Mutating a nanobody against a Bacteriovoracales Hpt domain protein

The target is an Hpt domain protein from Bacteriovoracales: MLFNDKNLVAMFHGDEDIFLEIKADFIRTYQEMVDRIKDAAKHNDADELQISAHTLKGVLSTFCAEPIKELAFELETMGKEKVTSGALEKTLALEVQMKQLIKELENFDSSSMK

The starting nanobody, numbered sequentially along its chain: QVQLQESGGGLVQAGGSLRLSCAASGRTSDIFVNGWFRQAPGKEREFVAAVIVALGYTYYADSVKGRFTISRDNAKNTVFLQMNSLKPEDTAVYYCAGQEEFSGLRGAEGYDYWGKGTQVTVSS

Backbone model:
């Protein structure tokens, strides 16, 4: 599982309604966030790579998705250090994990957040 | 460290509008959620609105939904509260708050940084 379900339940305890809205929004928008990172990597735009990866890192923290968050952090660090070599390959690996995370979130029973 | 500073409070007649601003300085990349709370005399501090910065997700207390709008200017690290159709019961000190990692939107105890507040007074 690409997210820690016990931590996610604890984070949103009493706030299932908010979690469901945030999950739906994330499912609708995650590809745009990944595409932003991809475009930055393709164009060797280190500043945009840093900004877009930072945004995705924050969202992944909300979902307790630590393995994928680490990939986003690496991309953010590459942008901060002005090193774009290898960023596209790392972003493509991130995208594969993002798609799997979405599937796992869609199948996750959030009723314990009540 | 993050410092939050509110502005835009004042006196307004019922039915009027105000726009509150909250400027963040310091390590502003550490702010994951911005929130607005308010405290009327003799009452507990209550949740008004929040935005999750990375998602643009906004959430409102039922008492203000449809009348208040939270928004954020990411370039200026400034969050706003547009308050329309103001009522005397909206009279309170309004506080801007910031949360480093998600810890619930509605509970004040989940917020790490607080402004000093700005007074909003709505006359009948």
């Amino acid at each position: 599982m690409l997210f820690n379900d016990k931590n996610l339940v604890a984070m949103f305890h009493g706030d299932e309604d908010i979690f469901l809205e945030i999950k739906a929004d994330f499912i609708r928008t995650y590809q745009e966030m990944v595409d932003r990172i991809k475009d930055a990597a393709k164009h060797n735009d280190a500043d945009e790579l840093q900004i877009s990866a930072h945004t995705l890192k924050g969202v992944l923290s909300t979902f307790c998705a630590e393995p994928i968050k680490e990939l986003a952090f690496e991309l953010e660090t590459m942008g901060k250090e002005k090193v774009t070599s290898g960023a596209l390959e790392k972003t493509l690996a991130l995208e594969v994990q993002m798609k799997q995370l979405i599937k796992e979130l869609e199948n996750f029973d959030s009723s314990s957040m009540k | 460290q993050v410092q939050l500073q509110e502005s835009g409070g004042g006196l307004v007649q019922a039915g009027g509008s105000l726009r509150l601003s909250c400027a963040a300085s310091g390590r502003t990349s550490d702010i994951f959620v911005n929130g607005w709370f308010r405290q009327a005399p003799g009452k507990e501090r209550e949740f008004v609105a929040a935005v999750i910065v990375a998602l643009g997700y906004t959430y409102y207390a039922d008492s203000v939904k449809g009348r208040f709008t939270i928004s954020r200017d990411n370039a200026k690290n400034t969050v706003f509260l547009q308050m329309n159709s103001l009522k005397p019961e909206d009279t309170a000190v309004y506080y801007c708050a910031g949360q480093e990692e998600f810890s619930g939107l509605r509970g004040a105890e989940g917020y790490d940084y607080w402004g000093k507040g700005t007074q909003v007074t709505v006359s009948s």

All structures and effects on binding described here are computed, not measured.

Design 1. F102L, in CDR3, ranks lower than the starting sequence, which remains the parent. Binder Phe102 rests against target Met11 and Phe12, whereas the leucine variant cannot be placed reliably. Leucine is also hydrophobic, so this patch probably needs the reach and broad face of a large ring.

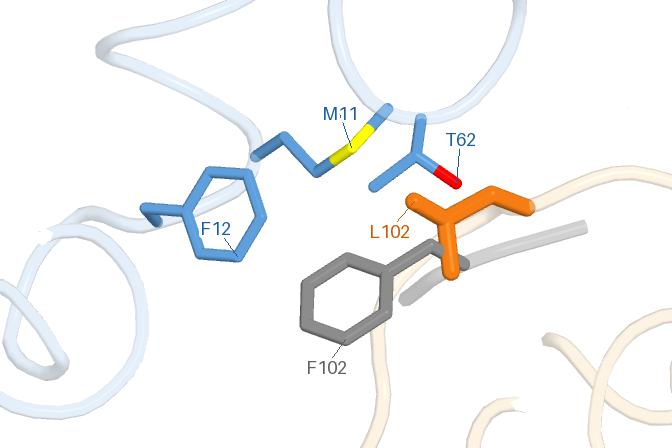
F102L beside target Met11, Phe12 and Thr62, with the old side chain gray, the new one orange and target residues blue. Dashes in these pictures mark polar contacts in a single prediction; only those that persist from model to model count as bonds in the text.

Design 2. With F32H in CDR1, the design ranks level with the parent sequence and is set aside. Binder Phe32 lies against target Thr62, while histidine hydrogen-bonds to that threonine and touches target Gly58. The new bond may only repay the cost of taking polar groups out of water.

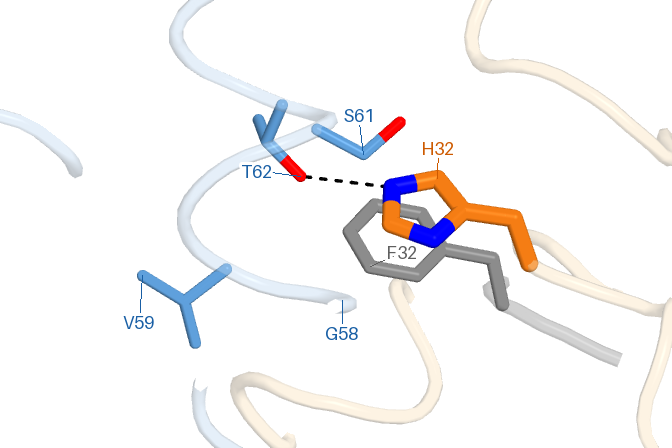
F32H with target Gly58, Val59, Ser61 and Thr62.

Design 3. The CDR1 mutation S29G leaves the ranking about the same and is not kept. Binder Ser29 has no stable contact. Glycine forms a backbone hydrogen bond to target His54, and binder Phe102 picks up target Thr62, but these additions bring no clear predicted benefit.

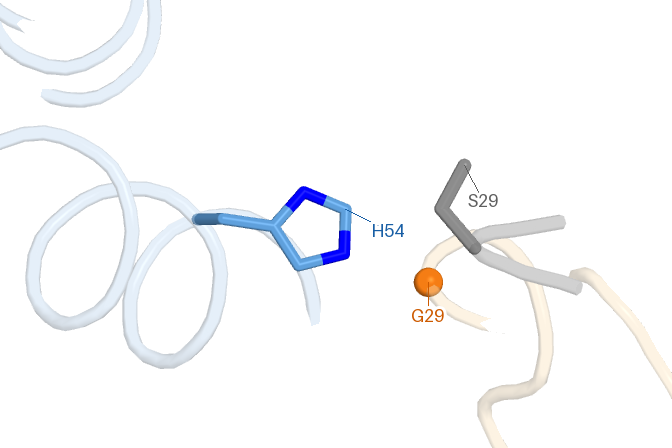
S29G next to target His54.

Design 4. A54R, in CDR2, ranks far lower than the parent sequence. Binder Ala54 sits against target Gly58, and with arginine the complex has no dependable pose. A helical glycine lets a partner come close to the backbone, which likely suits a methyl group but leaves little room for a long, charged chain.

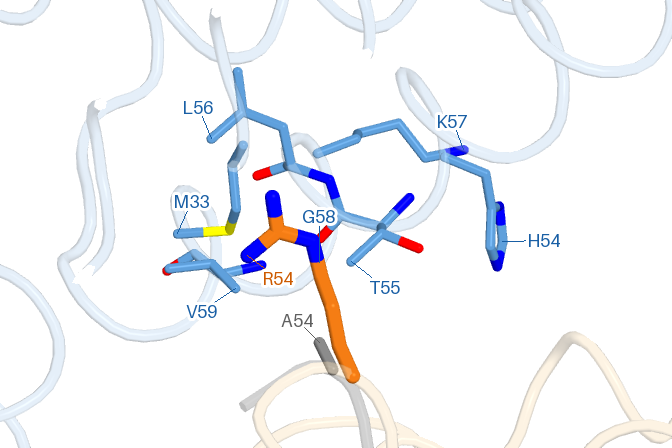
A54R laid onto the earlier design's pose, near target Met33 and His54 through Val59.

Design 5. Introducing I52E into CDR2 also ranks the design far lower. Binder Ile52 only grazes target Ile22, and the glutamate variant's placement is uncertain. Even a light contact can lie in nonpolar surroundings, where an unpaired charge would plausibly be costly.

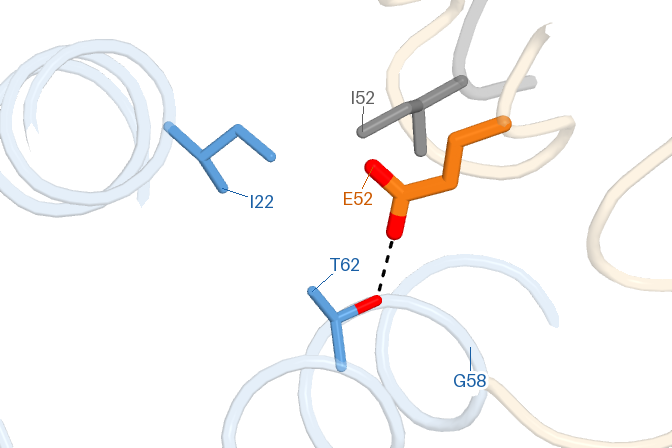
I52E with target Ile22, Gly58 and Thr62.

Design 6. The CDR2 mutation L55Y ranks lower than the parent sequence. Binder Leu55 meets target Ile22 and Val59; tyrosine keeps Val59 but exchanges Ile22 for Asp25, and the nanobody shifts. Binder Tyr57 loses its hydrogen bond to target Glu21 and gains contact with target Asp25, binder Glu101 forms a salt bridge with target Lys69, and binder Phe102 reaches target Thr62. The larger ring seems to force a rearrangement that these gains do not offset.

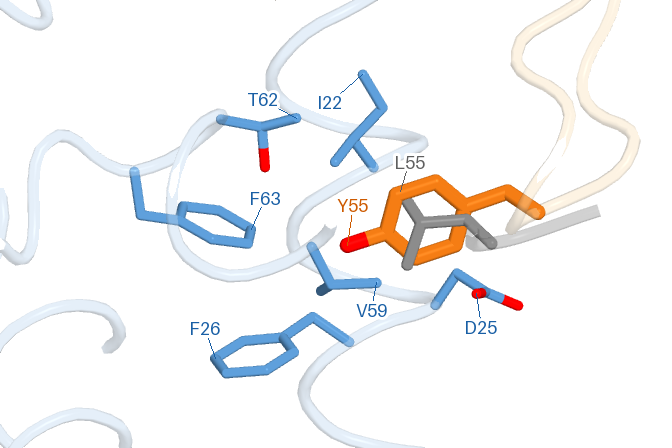
L55Y among target Ile22, Asp25, Phe26 and Val59.

Design 7. Together, L105A and R106H in CDR3 rank far lower. In the parent sequence, Leu105 covers target Ile18 and Arg106 forms a salt bridge with target Asp15. The variant yields no trustworthy pose. Alanine is much shorter than leucine and histidine is mostly uncharged, so either mutation, or both, could be responsible.

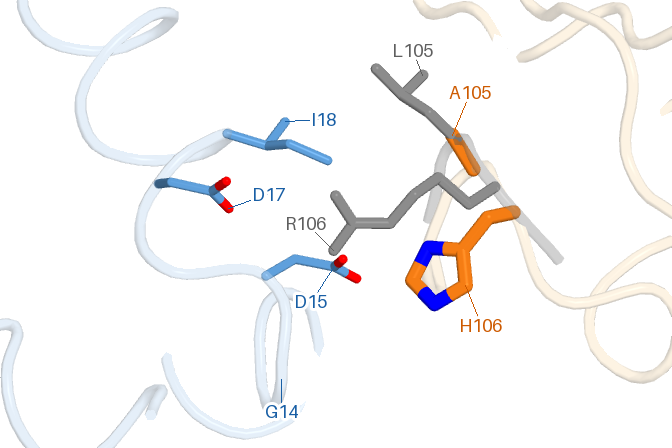
L105A and R106H near target Gly14, Asp15, Asp17 and Ile18.

Design 8. Pairing S29G in CDR1 with A54V in CDR2 gives a design that ranks lower, so the parent sequence is unchanged. Binder Ser29 has no steady partner and Ala54 lies against target Gly58; the variant's contacts cannot be assigned with confidence. Since S29G alone is neutral, suspicion falls on valine, whose branched side chain may crowd the target helix.

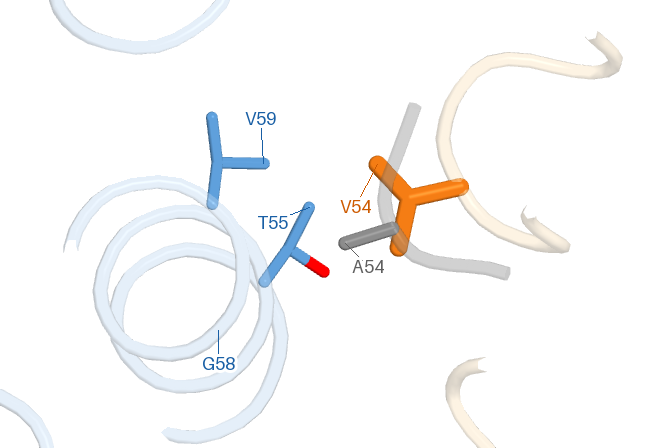
A54V facing target Thr55, Gly58 and Val59.

Design 9. S29F in CDR1 and Y57F in CDR2 together rank higher, and this design becomes the parent sequence. Unlike serine, binder Phe29 settles against target Ile51 and His54 and makes a backbone hydrogen bond to His54. Binder Phe57 stays against target Glu21 and Ile22 but gives up the hydrogen bond to Glu21. Binder Phe32 also trades target Thr62 for Val59, while binder Phe102 gains target Ile22 and Thr62. Newly buried surface at Phe29 is a plausible explanation, although neither mutation is tested alone.

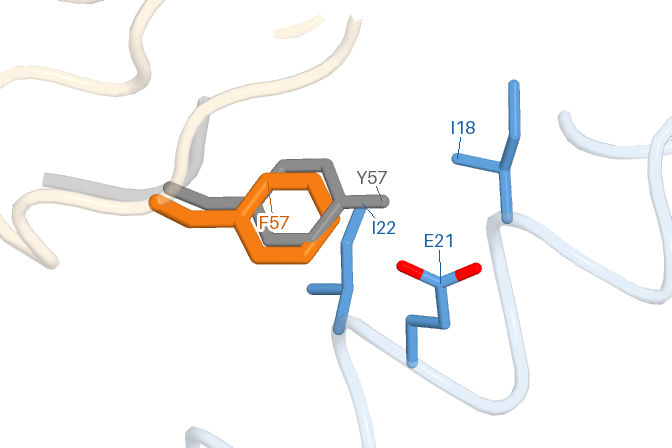
Y57F beside target Ile18, Glu21 and Ile22.

Design 10. Combining the reversion F29S with L55F ranks lower than the new parent sequence. Binder Ser29 retains the backbone bond to target His54 but lacks the ring's packing against Ile51 and His54. Binder Leu55 here contacts target Val59, and phenylalanine adds target Ile22, Asp25 and Phe26. The decline could reflect the lost CDR1 packing, crowding in CDR2, or both.

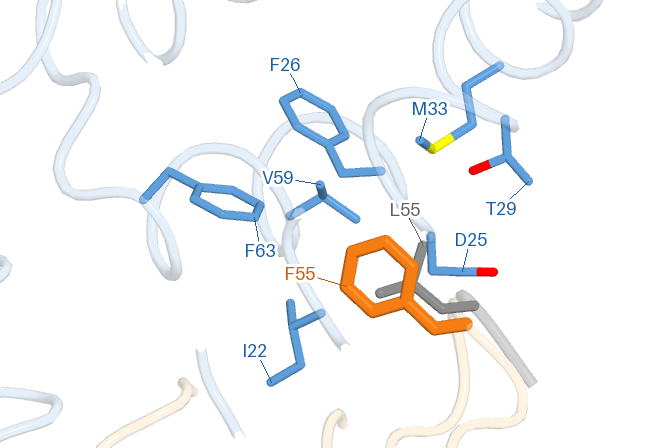
L55F among target Ile22, Asp25, Phe26 and Val59.

Design 11. With F102Y and G110E in CDR3, the design ranks higher, and both mutations are carried forward. Binder Tyr102 meets the same target residues as phenylalanine: Met11, Phe12, Ile22 and Thr62. Binder position 110 has no lasting contact before or after. Meanwhile, binder Phe29 loses target Ile51 and binder Arg106 loses target Ile18. The contacts do not explain the gain.

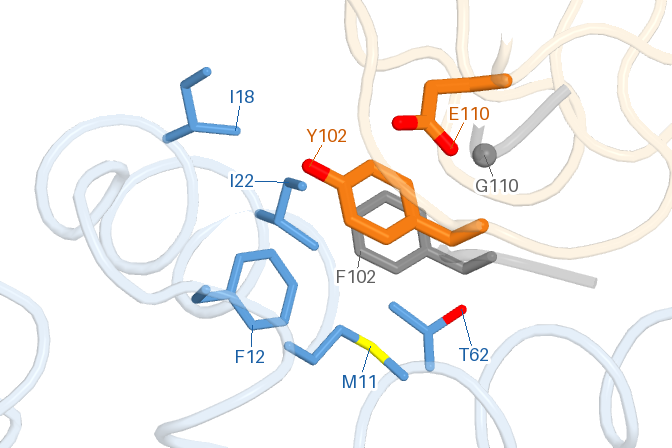
F102Y and G110E, with target Met11, Phe12, Ile22 and Thr62.

Design 12. F32W, in CDR1, ranks far lower than the parent sequence. Binder Phe32 lies over target Gly58 and Val59, but tryptophan lands on Ser61 and Thr62 as the nanobody moves. Binder Phe29 loses both its packing and its hydrogen bond with target His54, and binder Leu55 leaves target Phe26. In exchange, binder Ala54 and Leu55 reach target Gly58 and Ile22, respectively, and binder Tyr102 hydrogen-bonds to target Asp15. The indole is probably too bulky for the original fit.

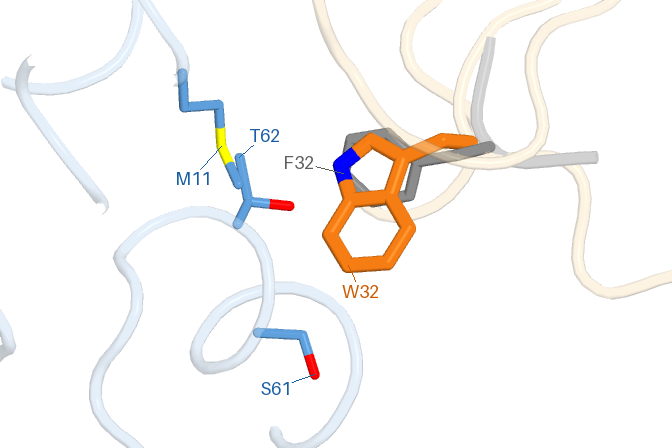
F32W near target Met11, Ser61 and Thr62, with the old binder laid onto the new pose.

Design 13. At the same position, F32L ranks higher and joins the parent sequence. Leucine keeps target Gly58 and gives up Val59. Binder Phe29 regains target Ile51, while binder Ile52 loses target Ile22. Given that histidine is neutral and tryptophan harmful, a compact nonpolar side chain may sit most easily against this helix.

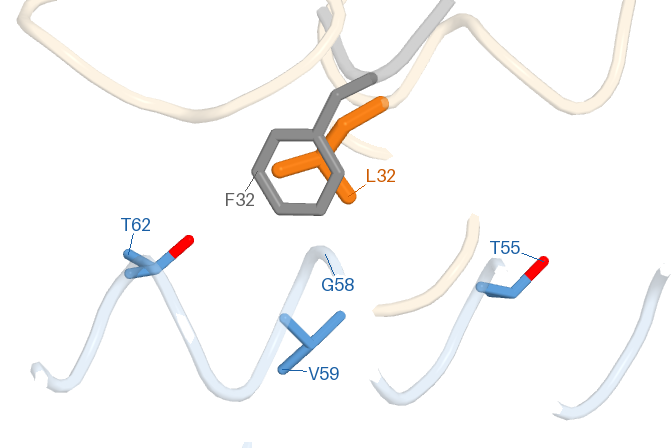
F32L with target Thr55, Gly58, Val59 and Thr62.

Design 14. The design carrying A54P in CDR2 ranks far lower. Binder Ala54 now just brushes target Thr29, Met33, Thr55 and Val59. Proline presses against target Gly58 and Val59, and binder Tyr102 loses target Ile22. As with arginine and valine, extra bulk may be the problem; proline also removes a backbone NH and restricts the loop's shape.

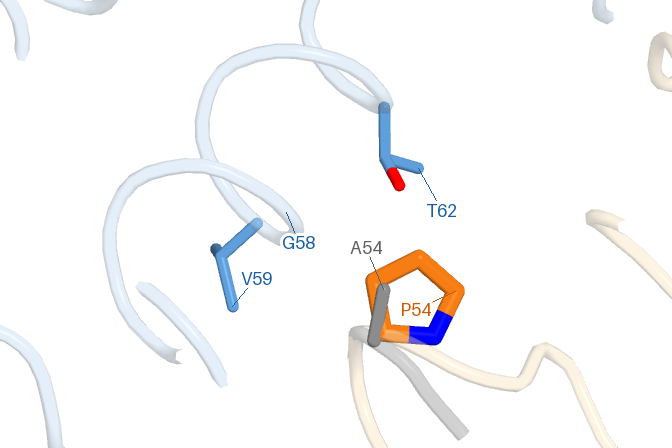
A54P near target Gly58, Val59 and Thr62, with the old binder laid onto the new pose.

Design 15. One residue earlier, V53P ranks higher and is kept. Neither valine nor proline makes a persistent target contact, but neighbouring binder Ile52 recovers its packing against target Ile22. Proline may help indirectly, by holding CDR2 in a shape that suits the target.

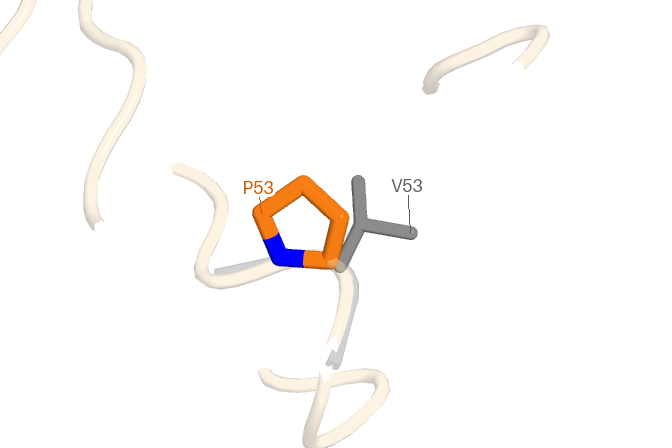
V53P, with no target residue close enough to be drawn.

Design 16. Y102H and R106M, both in CDR3, rank far lower than the parent sequence. Binder Tyr102 spans target Met11, Phe12, Ile22 and Thr62, whereas the smaller, more polar histidine retains only Thr62. Binder Met106 cannot replace arginine's salt bridge with target Asp15 and merely skims target Ile18. Binder Ile52 also loses target Ile22. Lost packing and lost charge pairing may both contribute, but their shares cannot be separated.

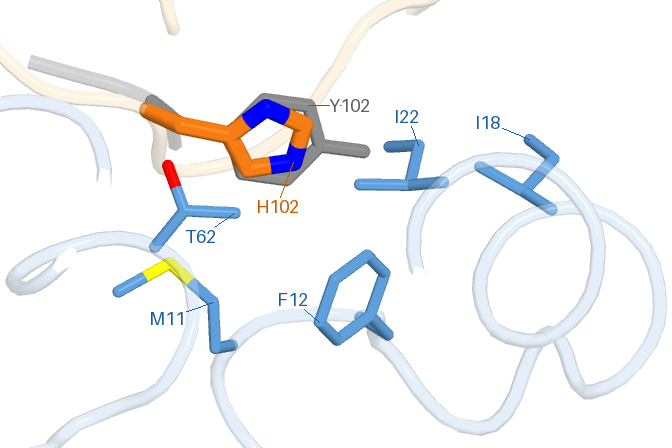
Y102H beside target Met11, Phe12, Ile22 and Thr62.

Design 17. On its own, L55F ranks far lower. Binder Leu55 nestles against target Asp25, Phe26 and Val59, with a backbone hydrogen bond to target Arg28. Phenylalanine adds target Ile22 and Phe63 but loses that bond. Every design with a ring here ranks lower, suggesting that leucine's shape matters more than touching additional residues.

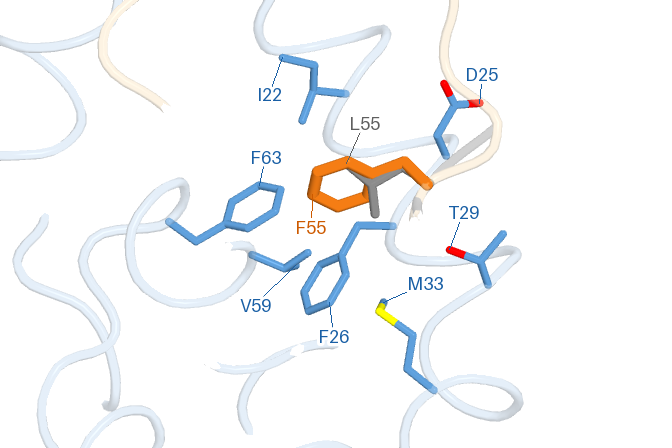
L55F with target Ile22, Asp25, Phe26, Val59 and Phe63.

The best sequence overall is design 15, which carries S29F, F32L, V53P, Y57F, F102Y and G110E. It ranks far higher than the start and has a confidently predicted interface.

Its sequence is: QVQLQESGGGLVQAGGSLRLSCAASGRTFDILVNGWFRQAPGKEREFVAAVIPALGFTYYADSVKGRFTISRDNAKNTVFLQMNSLKPEDTAVYYCAGQEEYSGLRGAEEYDYWGKGTQVTVSS

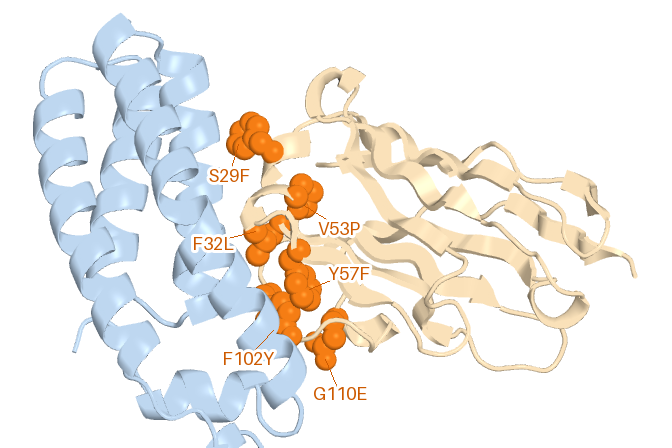
The final complex, with the target pale blue, the binder pale orange and side chains that differ from the start as orange spheres.

Against this target, the predictions favor a largely hydrophobic surface fitted closely to the helices. Aromatic rings suit three binder positions: Phe29 on target Gln50, Ile51 and His54; Phe57 on target Glu21 and Ile22; and Tyr102 on target Met11, Phe12, Ile22 and Thr62. Each arrives with another mutation, so its individual benefit is uncertain. Binder Tyr59 and Leu105 cover target Ile18, and binder Arg106 supplies a positive charge for target Asp15.

Elsewhere, the predictions favor aliphatic side chains of moderate size: binder Leu32 on target Gly58, binder Ile52 on target Ile22, and binder Leu55 among target Asp25, Phe26 and Val59, with its backbone bond to target Arg28. In the same CDR2 loop, they prefer proline at 53 and a small alanine at 54.

The binder changes they disfavor are tryptophan at 32, a negative charge at 52, larger residues or proline at 54, and aromatic rings at 55. Designs that shrink the side chain at 102, or replace Arg106 along with another CDR3 contact residue, are also predicted to bind less well.